# Reading a nanobody's interface with a tail protein

Target tail protein: MEGEGIMAIEQIPLRAVPAQTVQVTLAGQPVTLYLRQLGGRQYLSASWAGQVLCDTVLMVNRSAILRVPYTGFIGDIAVNDTQGDEAPDYTGWGSRWQLLFNSEA

Starting nanobody: EVQLVESGGRLVRTGGSLRLSCAASGFSISNYNMGWFRQAPGKEREVVAAISNSGGVTWHADFVKGRFTISRDNAKNTVYLQMNSLKPEDTAVYYCAALRPNIYWFDSGLYEYWGQGTQVTVSS

Structure prediction before any mutation:
């Protein structure tokens, strides 16, 4: 039974606003995240060590966002809808939707 | 009795460094996100840096980025703020605070426990 993977998942702090830039360190890796809402949908851009990890990727529920096997970045980011299976809206960050970092992804 | 006690604040010159400590008693910080806040006279309290309960995620405000580093030692029940390249604008009372794990790191009203503060003064 794999219980140890749960300890690798952590919430990323966000504000419930339409657009934001968040500079966080994820497992020792300084990352810049840019979230913005367009047409009722949240999009993510991310950079690390001068590299673009992703650029304007639609944020959908329970799907790994970065998927960057050639960069050396450890881990991935995913949205979790605590109330269903819908894509996030900015008003629900922290209440309905969480942005999660999984260092073992 | 739950208590957070900050220490390490003092007078330093511009460009100097300080390390603040926040020792907790009456509860384990391993179950809490922790934050450092500051308040200058006549200004609102503002979040400076915050760290997840495990230490795997950290955040720093833009005005201290590259200069301040938050860290924690759960075995010692203590949170730290390393402050480098200090400026007169950093002069304030610094507080540590504990938040049950969630994403609301930036909302001071949601932090459950607060210290009494330690004064940092940066001279020209």
């Amino acid at each position: 039974m794999e219980g140890e993977g749960i300890m690798a998942i952590e919430q990323i702090p966000l504000r419930a606003v339409p657009a934001q830039t968040v500079q966080v360190t994820l497992a020792g890796q300084p990352v810049t995240l840019y979230l913005r809402q367009l047409g009722g949908r949240q999009y993510l851009s991310a950079s690390w060590a001068g590299q673009v990890l992703c650029d304007t990727v639609l944020m959908v529920n329970r799907s790994a966002i970065l998927r960057v096997p050639y960069t050396g970045f450890i881990g991935d980011i995913a949205v979790n809808d605590t109330q269903g299976d819908e894509a996030p809206d900015y008003t629900g960050w922290g209440s309905r939707w969480q942005l999660l970092f999984n260092s073992e992804a | 009795e739950v208590q957070l006690v900050e220490s390490g604040g003092r007078l330093v010159r511009t460009g100097g460094s300080l390390r603040l400590s926040c020792a907790a008693s009456g509860f384990s910080i391993s179950n809490y996100n922790m934050g450092w806040f500051r308040q200058a006279p006549g200004k609102e309290r503002e979040v400076v840096a915050a760290i997840s309960n495990s230490g795997g995620v950290t955040w720093h405000a833009d005005f201290v980025k590259g200069r301040f580093t938050i860290s924690r030692d759960n075995a010692k029940n203590t949170v730290y703020l390393q402050m480098n390249s200090l400026k007169p604008e950093d002069t304030a009372v610094y507080y540590c605070a504990a938040l049950r794990p969630n994403i609301y790191w930036f909302d001071s009203g949601l932090y459950e426990y607060w210290g009494q503060g330690t004064q940092v003064t940066v001279s020209s």

The site spans strands and loops. In the binder's CDR2, S52 and S54 hydrogen-bond to target E10, while positions 56 to 59 run alongside target V24 to A27. CDR3 rests against target Q11, P13 to R15, W93 and G94. Numbering is sequential along each chain.

All structures and effects on binding here are computational predictions, not measurements. Each mutant is built from and compared with the reference, the best design so far. Changed positions always belong to the binder.

## 1. Positions 105 and 106

What follows from W to L at position 105 and F to W at position 106?

Predicted binding is greatly reduced. Both original rings lie against target P13, and binder F106 also meets target L14 and R15. The mutant cannot be placed reliably, perhaps because shrinking one side chain and enlarging its neighbor spoils that fit.

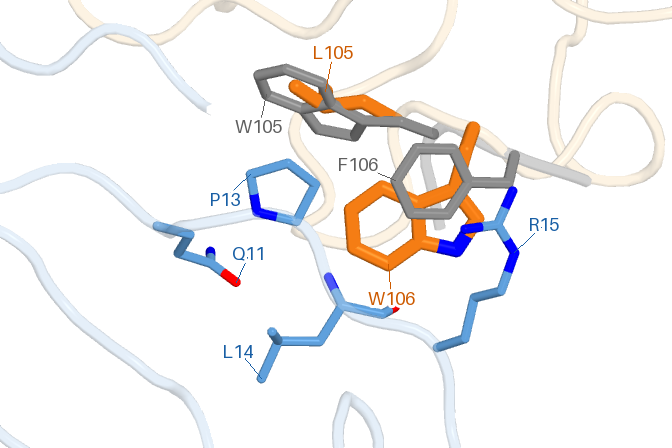
Changes to L105 and W106, overlaid on the reference pose near target P13 and R15, with old side chains gray, new ones orange and target residues blue. Each close-up shows one of several predicted models, with close polar atoms joined by dashes; only those that persist from model to model count as bonds in the text.

## 2. Positions 54 and 57

How do S to R at position 54 and V to F at position 57 fare?

The pair is computed to be strongly unfavorable. Binder S54 hydrogen-bonds to target E10, and binder V57 sits against target E10 and L26. Phenylalanine may crowd that space, but the mutant's pose is uncertain and neither change is tested alone.

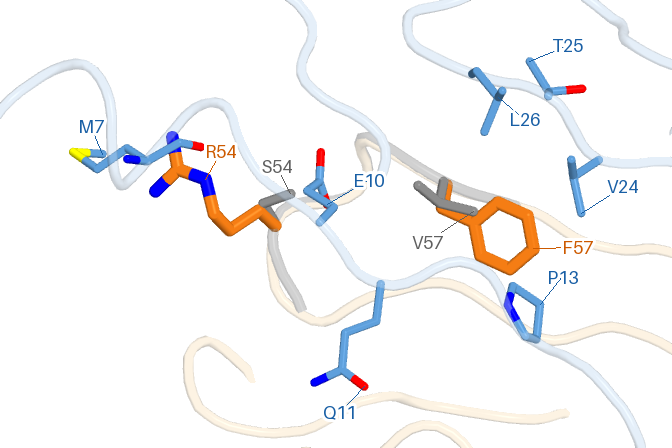
Changes to R54 and F57, overlaid near target M7, E10 and L26.

## 3. Positions 54 and 56

What about S to N at position 54 with G to S at position 56?

This mutant is far inferior by the score and has no dependable pose. In the reference, S54 bonds to target E10, and G56 pairs its backbone with target A27. Glycine permits backbone angles that serine disfavors, which may matter here.

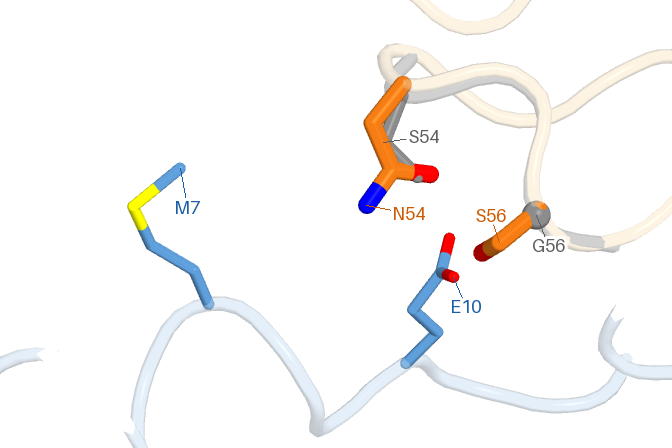
Changes to N54 and S56, overlaid near target M7 and E10.

## 4. Positions 54 and 59

What if S to N at position 54 accompanies W to Y at position 59?

Predicted binding is sharply reduced. The original residues contact target E10 and V24, respectively. Tyrosine offers less nonpolar surface than tryptophan, a possible cost, although the new contacts cannot be established.

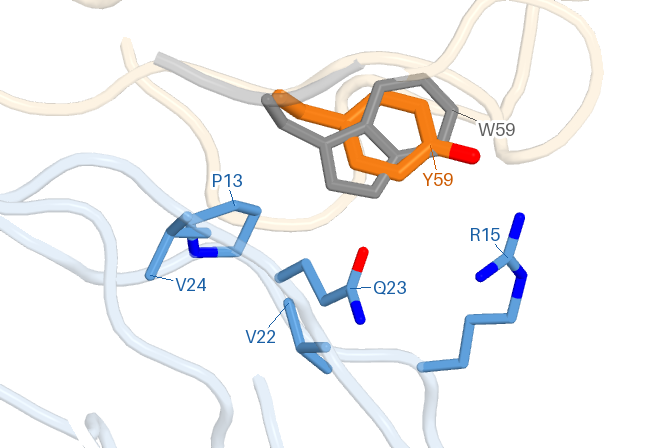
The change to Y59, overlaid near target P13 and V24.

## 5. Positions 52, 59 and 105

How do S to K at position 52, W to Y at position 59 and W to L at position 105 combine?

They are computed to be very unfavorable, and no trustworthy pose emerges. Despite its complementary charge, lysine may be too long to replace serine's bond to target E10. The tryptophans covering target V24 and P13 also disappear.

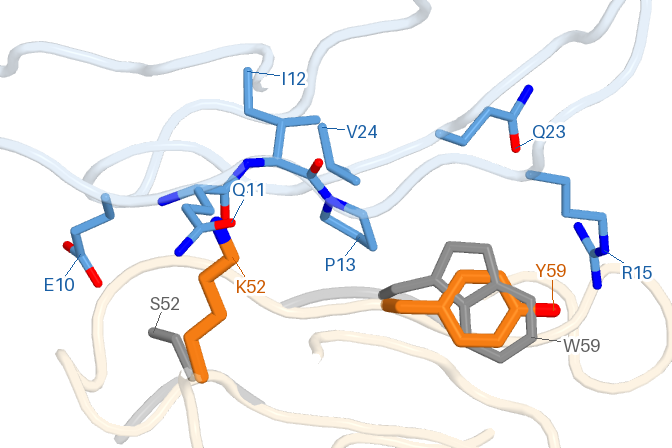
Changes to K52 and Y59, overlaid near target E10, P13 and V24.

## 6. Positions 53 and 103

What follows from N to S at position 53 and I to G at position 103?

Predicted binding is improved, and this mutant becomes the reference. Binder N53 has no stable contact, whereas S53 bonds to target E10 through both backbone and hydroxyl, good donors for a carboxylate. Binder S54 adds a backbone bond to that glutamate, and V57 trades target E10 for target F101.

Glycine gives up isoleucine's packing against target Q11, L14, W93 and G94, and binder Y104 loses its bonds to target G94 and S95. The CDR2 gains plausibly outweigh these losses.

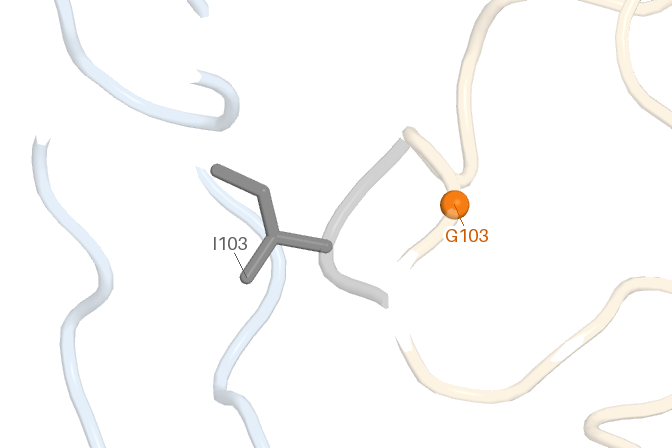
I to G at position 103, with the old binder overlaid on the new pose.

## 7. Positions 57 and 102

How do V to N at position 57 and N to T at position 102 fare?

The mutant is far inferior by the score, with its placement unresolved. Binder V57 touches hydrophobic target L26 and F101, while N102 only grazes target Q11 and Q98. A polar amide in valine's place is the likelier problem.

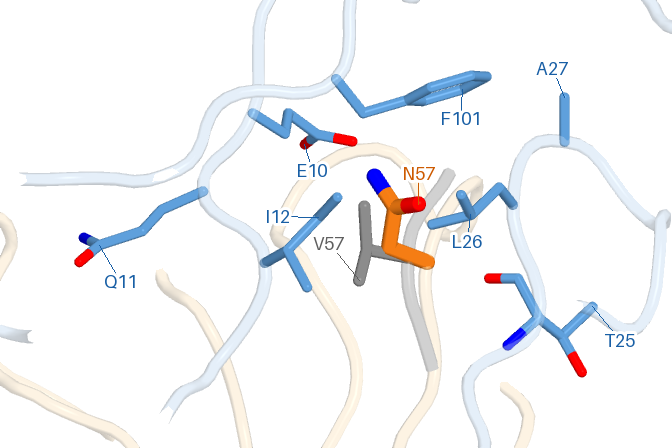
The change to N57, overlaid near target L26 and F101.

## 8. Positions 52, 57 and 106

What comes of S to P at position 52, V to D at position 57 and F to L at position 106?

Predicted binding is greatly reduced, leaving no credible pose. Proline cannot donate serine's bond to target E10, aspartate would bring charge to target L26 and F101, and leucine lacks the ring covering target P13 to R15. Any could contribute.

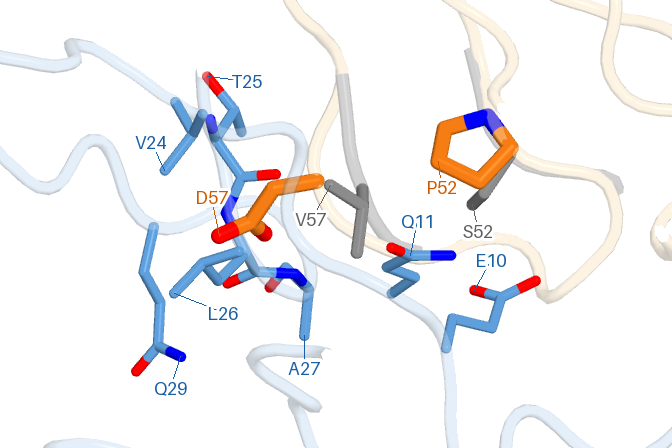
Changes to P52 and D57, overlaid near target E10 and L26.

## 9. Positions 52, 58 and 106

What about S to G at position 52, T to A at position 58 and F to G at position 106?

This set is computed to be strongly unfavorable, and its geometry is uncertain. Alanine could in principle keep threonine's backbone bond to target T25. Losing the hydroxyl at target E10 and the ring at target P13 to R15 may matter more.

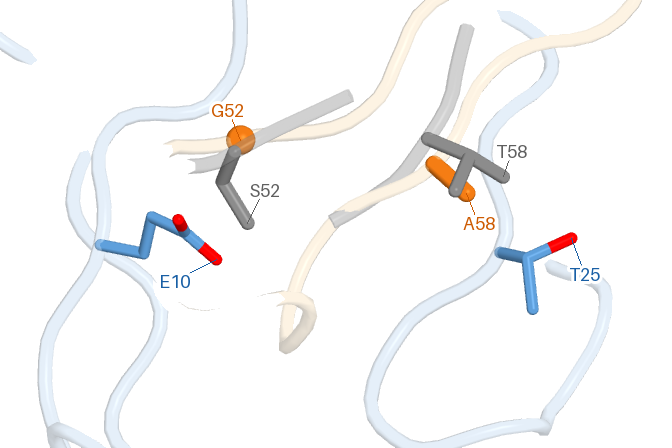
Changes to G52 and A58, with target E10 and T25.

## 10. Positions 55 and 104

What happens with G to A at position 55 and Y to F at position 104?

By the score, the mutant is far inferior. Binder G55 only brushes target E10, while Y104 lies against target R15 and G94 and bonds to the backbone of target A16. Phenylalanine lacks tyrosine's hydroxyl, but without a reliable pose the cause stays unclear.

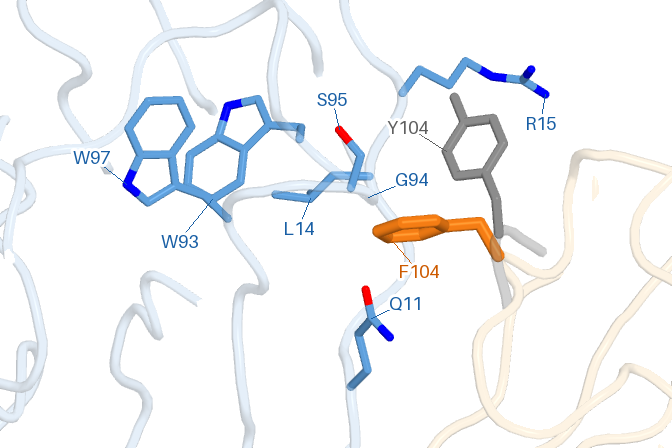
The change to F104, overlaid near target R15 and G94.

## 11. Positions 53, 54 and 103

How do S to K at position 53, S to Y at position 54 and G to L at position 103 combine?

Predicted binding is reduced. Binder K53 loses serine's bonds to target E10, and Y54 bonds to it only through the backbone, while resting against it and target M7. Binder L103 gains packing with target Q11 and G94, but Y104 loses its bond to target A16. The added packing apparently cannot repay the lost hydrogen bonds.

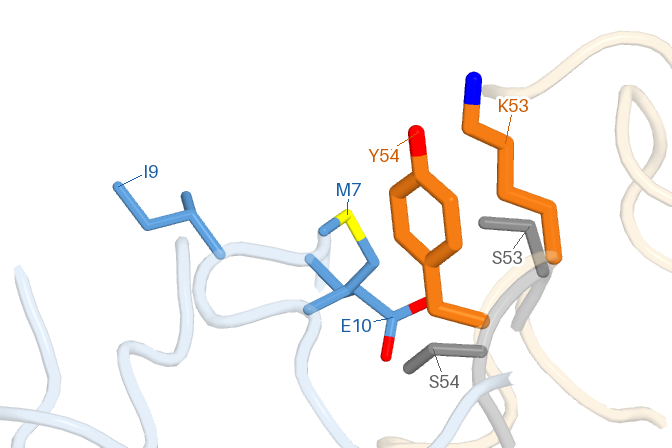
Changes to K53 and Y54, with target M7, I9 and E10.

## 12. Positions 57 and 58

What follows from V to W at position 57 and T to H at position 58?

The pair is computed to be very unfavorable and cannot be positioned with confidence. Binder V57 fits against target L26 and F101, next to the backbone bond from T58 to target T25. Bulkier residues may pry this stretch apart.

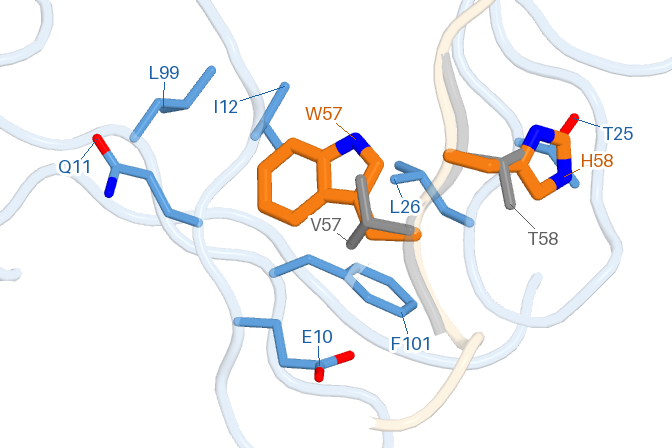
Changes to W57 and H58, overlaid near target T25, L26 and F101.

## 13. Positions 55 and 104

How do G to Y at position 55 and Y to N at position 104 fare?

The mutant is superior by the score and becomes the reference. Binder Y55, like glycine, only skims target E10. N104 keeps contact with target G94 but gives up target R15 and A16, so tyrosine's bond is dispensable here. The benefit may be indirect: binder G103 gains a backbone bond to target Q11, and V57 again meets target E10.

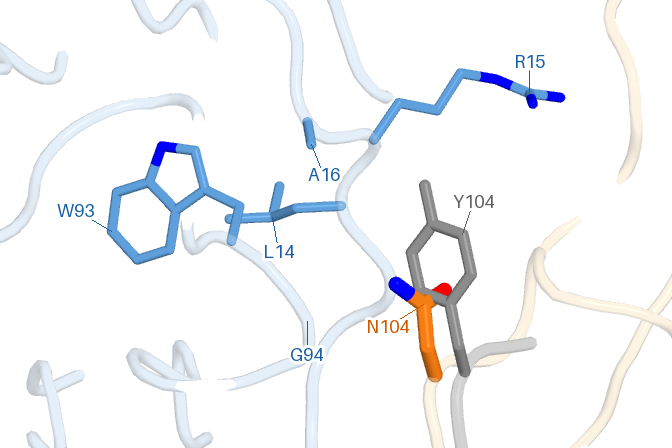
The change to N104, with target R15, A16 and G94.

## 14. Positions 55 and 59

What comes of Y to H at position 55 and W to E at position 59?

Predicted binding is sharply reduced, with no dependable pose. Binder Y55 hardly contacts the target, whereas W59 covers target P13 and V24. Putting a carboxylate on that nonpolar patch is the more probable cause.

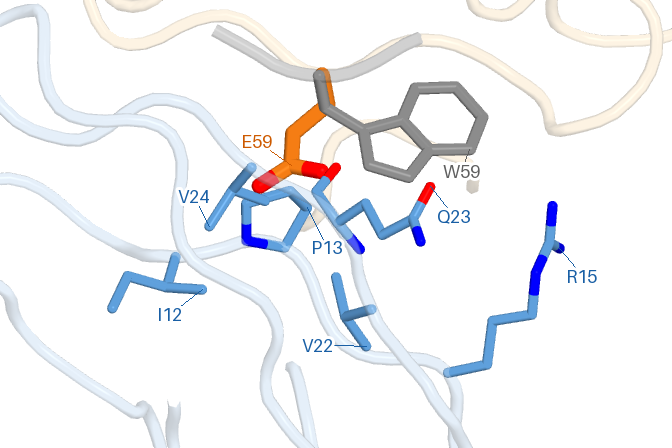
The change to E59, overlaid near target P13 and V24.

## 15. Positions 56 and 102

What happens with G to D at position 56 and N to D at position 102?

The result is far inferior by the score. Binder D56 keeps the backbone bond to target A27, touches target F101 and bonds to target S103, but loses glycine's bond to target E10. Binder S53 also loses its side-chain bond there, and position 102 its backbone bond to target Q98. A nearby negative charge may unsettle the glutamate's network.

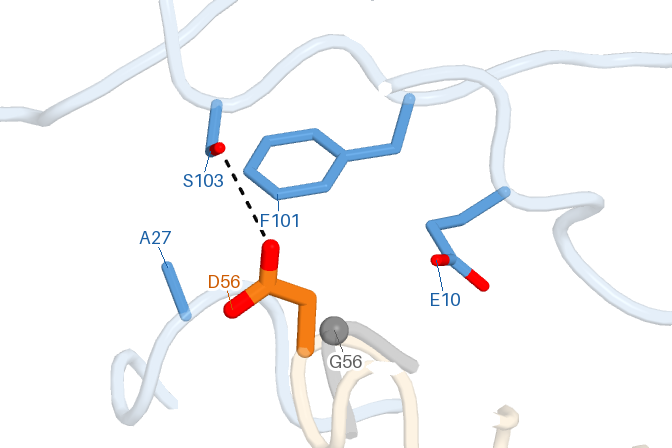
The change to D56, with target E10, A27, F101 and S103.

## 16. Positions 54, 55 and 102

What about S to R at position 54, Y to G at position 55 and N to D at position 102?

The combination is computed to be favorable and is carried forward. Binder R54 keeps the backbone bond to target E10, exchanges packing with target M7 for I6 and E10, and bonds to the backbone of target I6. G55 and D102 make only glancing contact, and backbone bonds to target Q98 and Q11 are lost.

Arginine's reach and positive charge may explain the gain. R54 and D102 also appear in mutants 2 and 15, respectively, which casts suspicion on their partner changes there.

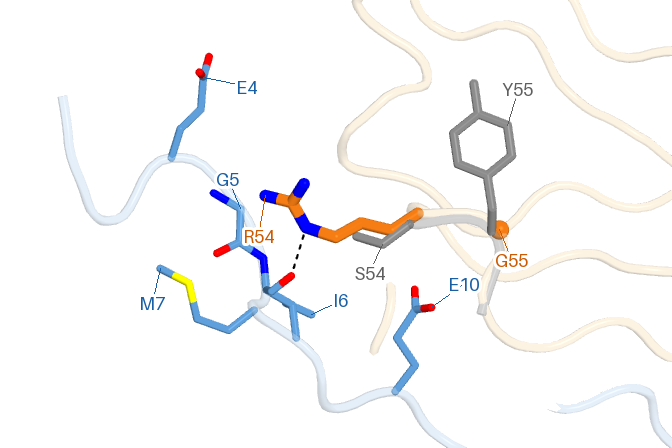
Changes to R54 and G55, with target I6, M7 and E10.

## What the predictions favor

Mutant 16 is the best design, far superior to the start by the score. It carries S53, R54, D102, G103 and N104.

Its sequence: EVQLVESGGRLVRTGGSLRLSCAASGFSISNYNMGWFRQAPGKEREVVAAISSRGGVTWHADFVKGRFTISRDNAKNTVYLQMNSLKPEDTAVYYCAALRPDGNWFDSGLYEYWGQGTQVTVSS

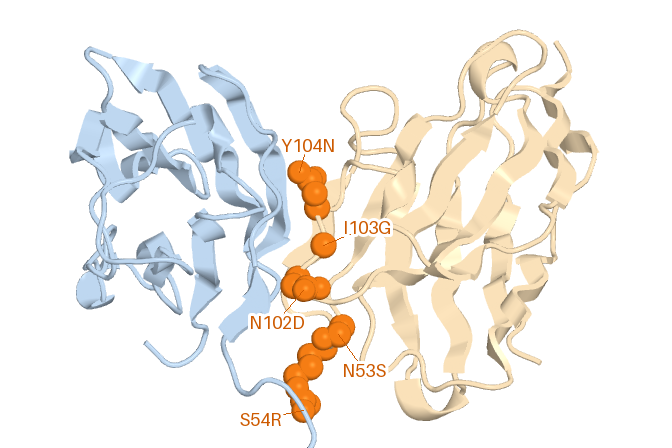
The final complex, target pale blue and binder pale orange, with side chains that differ from the start as orange spheres.

The predictions favor a CDR2 that surrounds target E10 with hydrogen-bond donors: small serines at 52 and 53, plus the backbones of 53, 54 and 56. Arginine at 54 extends the interface to target I6. Binder G56 and T58 pair with the backbone of target A27 and T25, while framework K65, never varied, bonds to target Q23.

They also favor closely fitted hydrophobic residues: compact valine at 57 against target L26 and F101, tryptophan at 59 over target P13 and V24, and aromatic W105 and F106 along target P13 to R15. Positions 103 and 104 need not be large.

Since every mutant combines changes, individual cautions remain inferences. The predictions argue against disturbing the donors around target E10, replacing glycine at 56, putting bulky or polar residues at 57, and shrinking the aromatic side chains at 59, 105 and 106.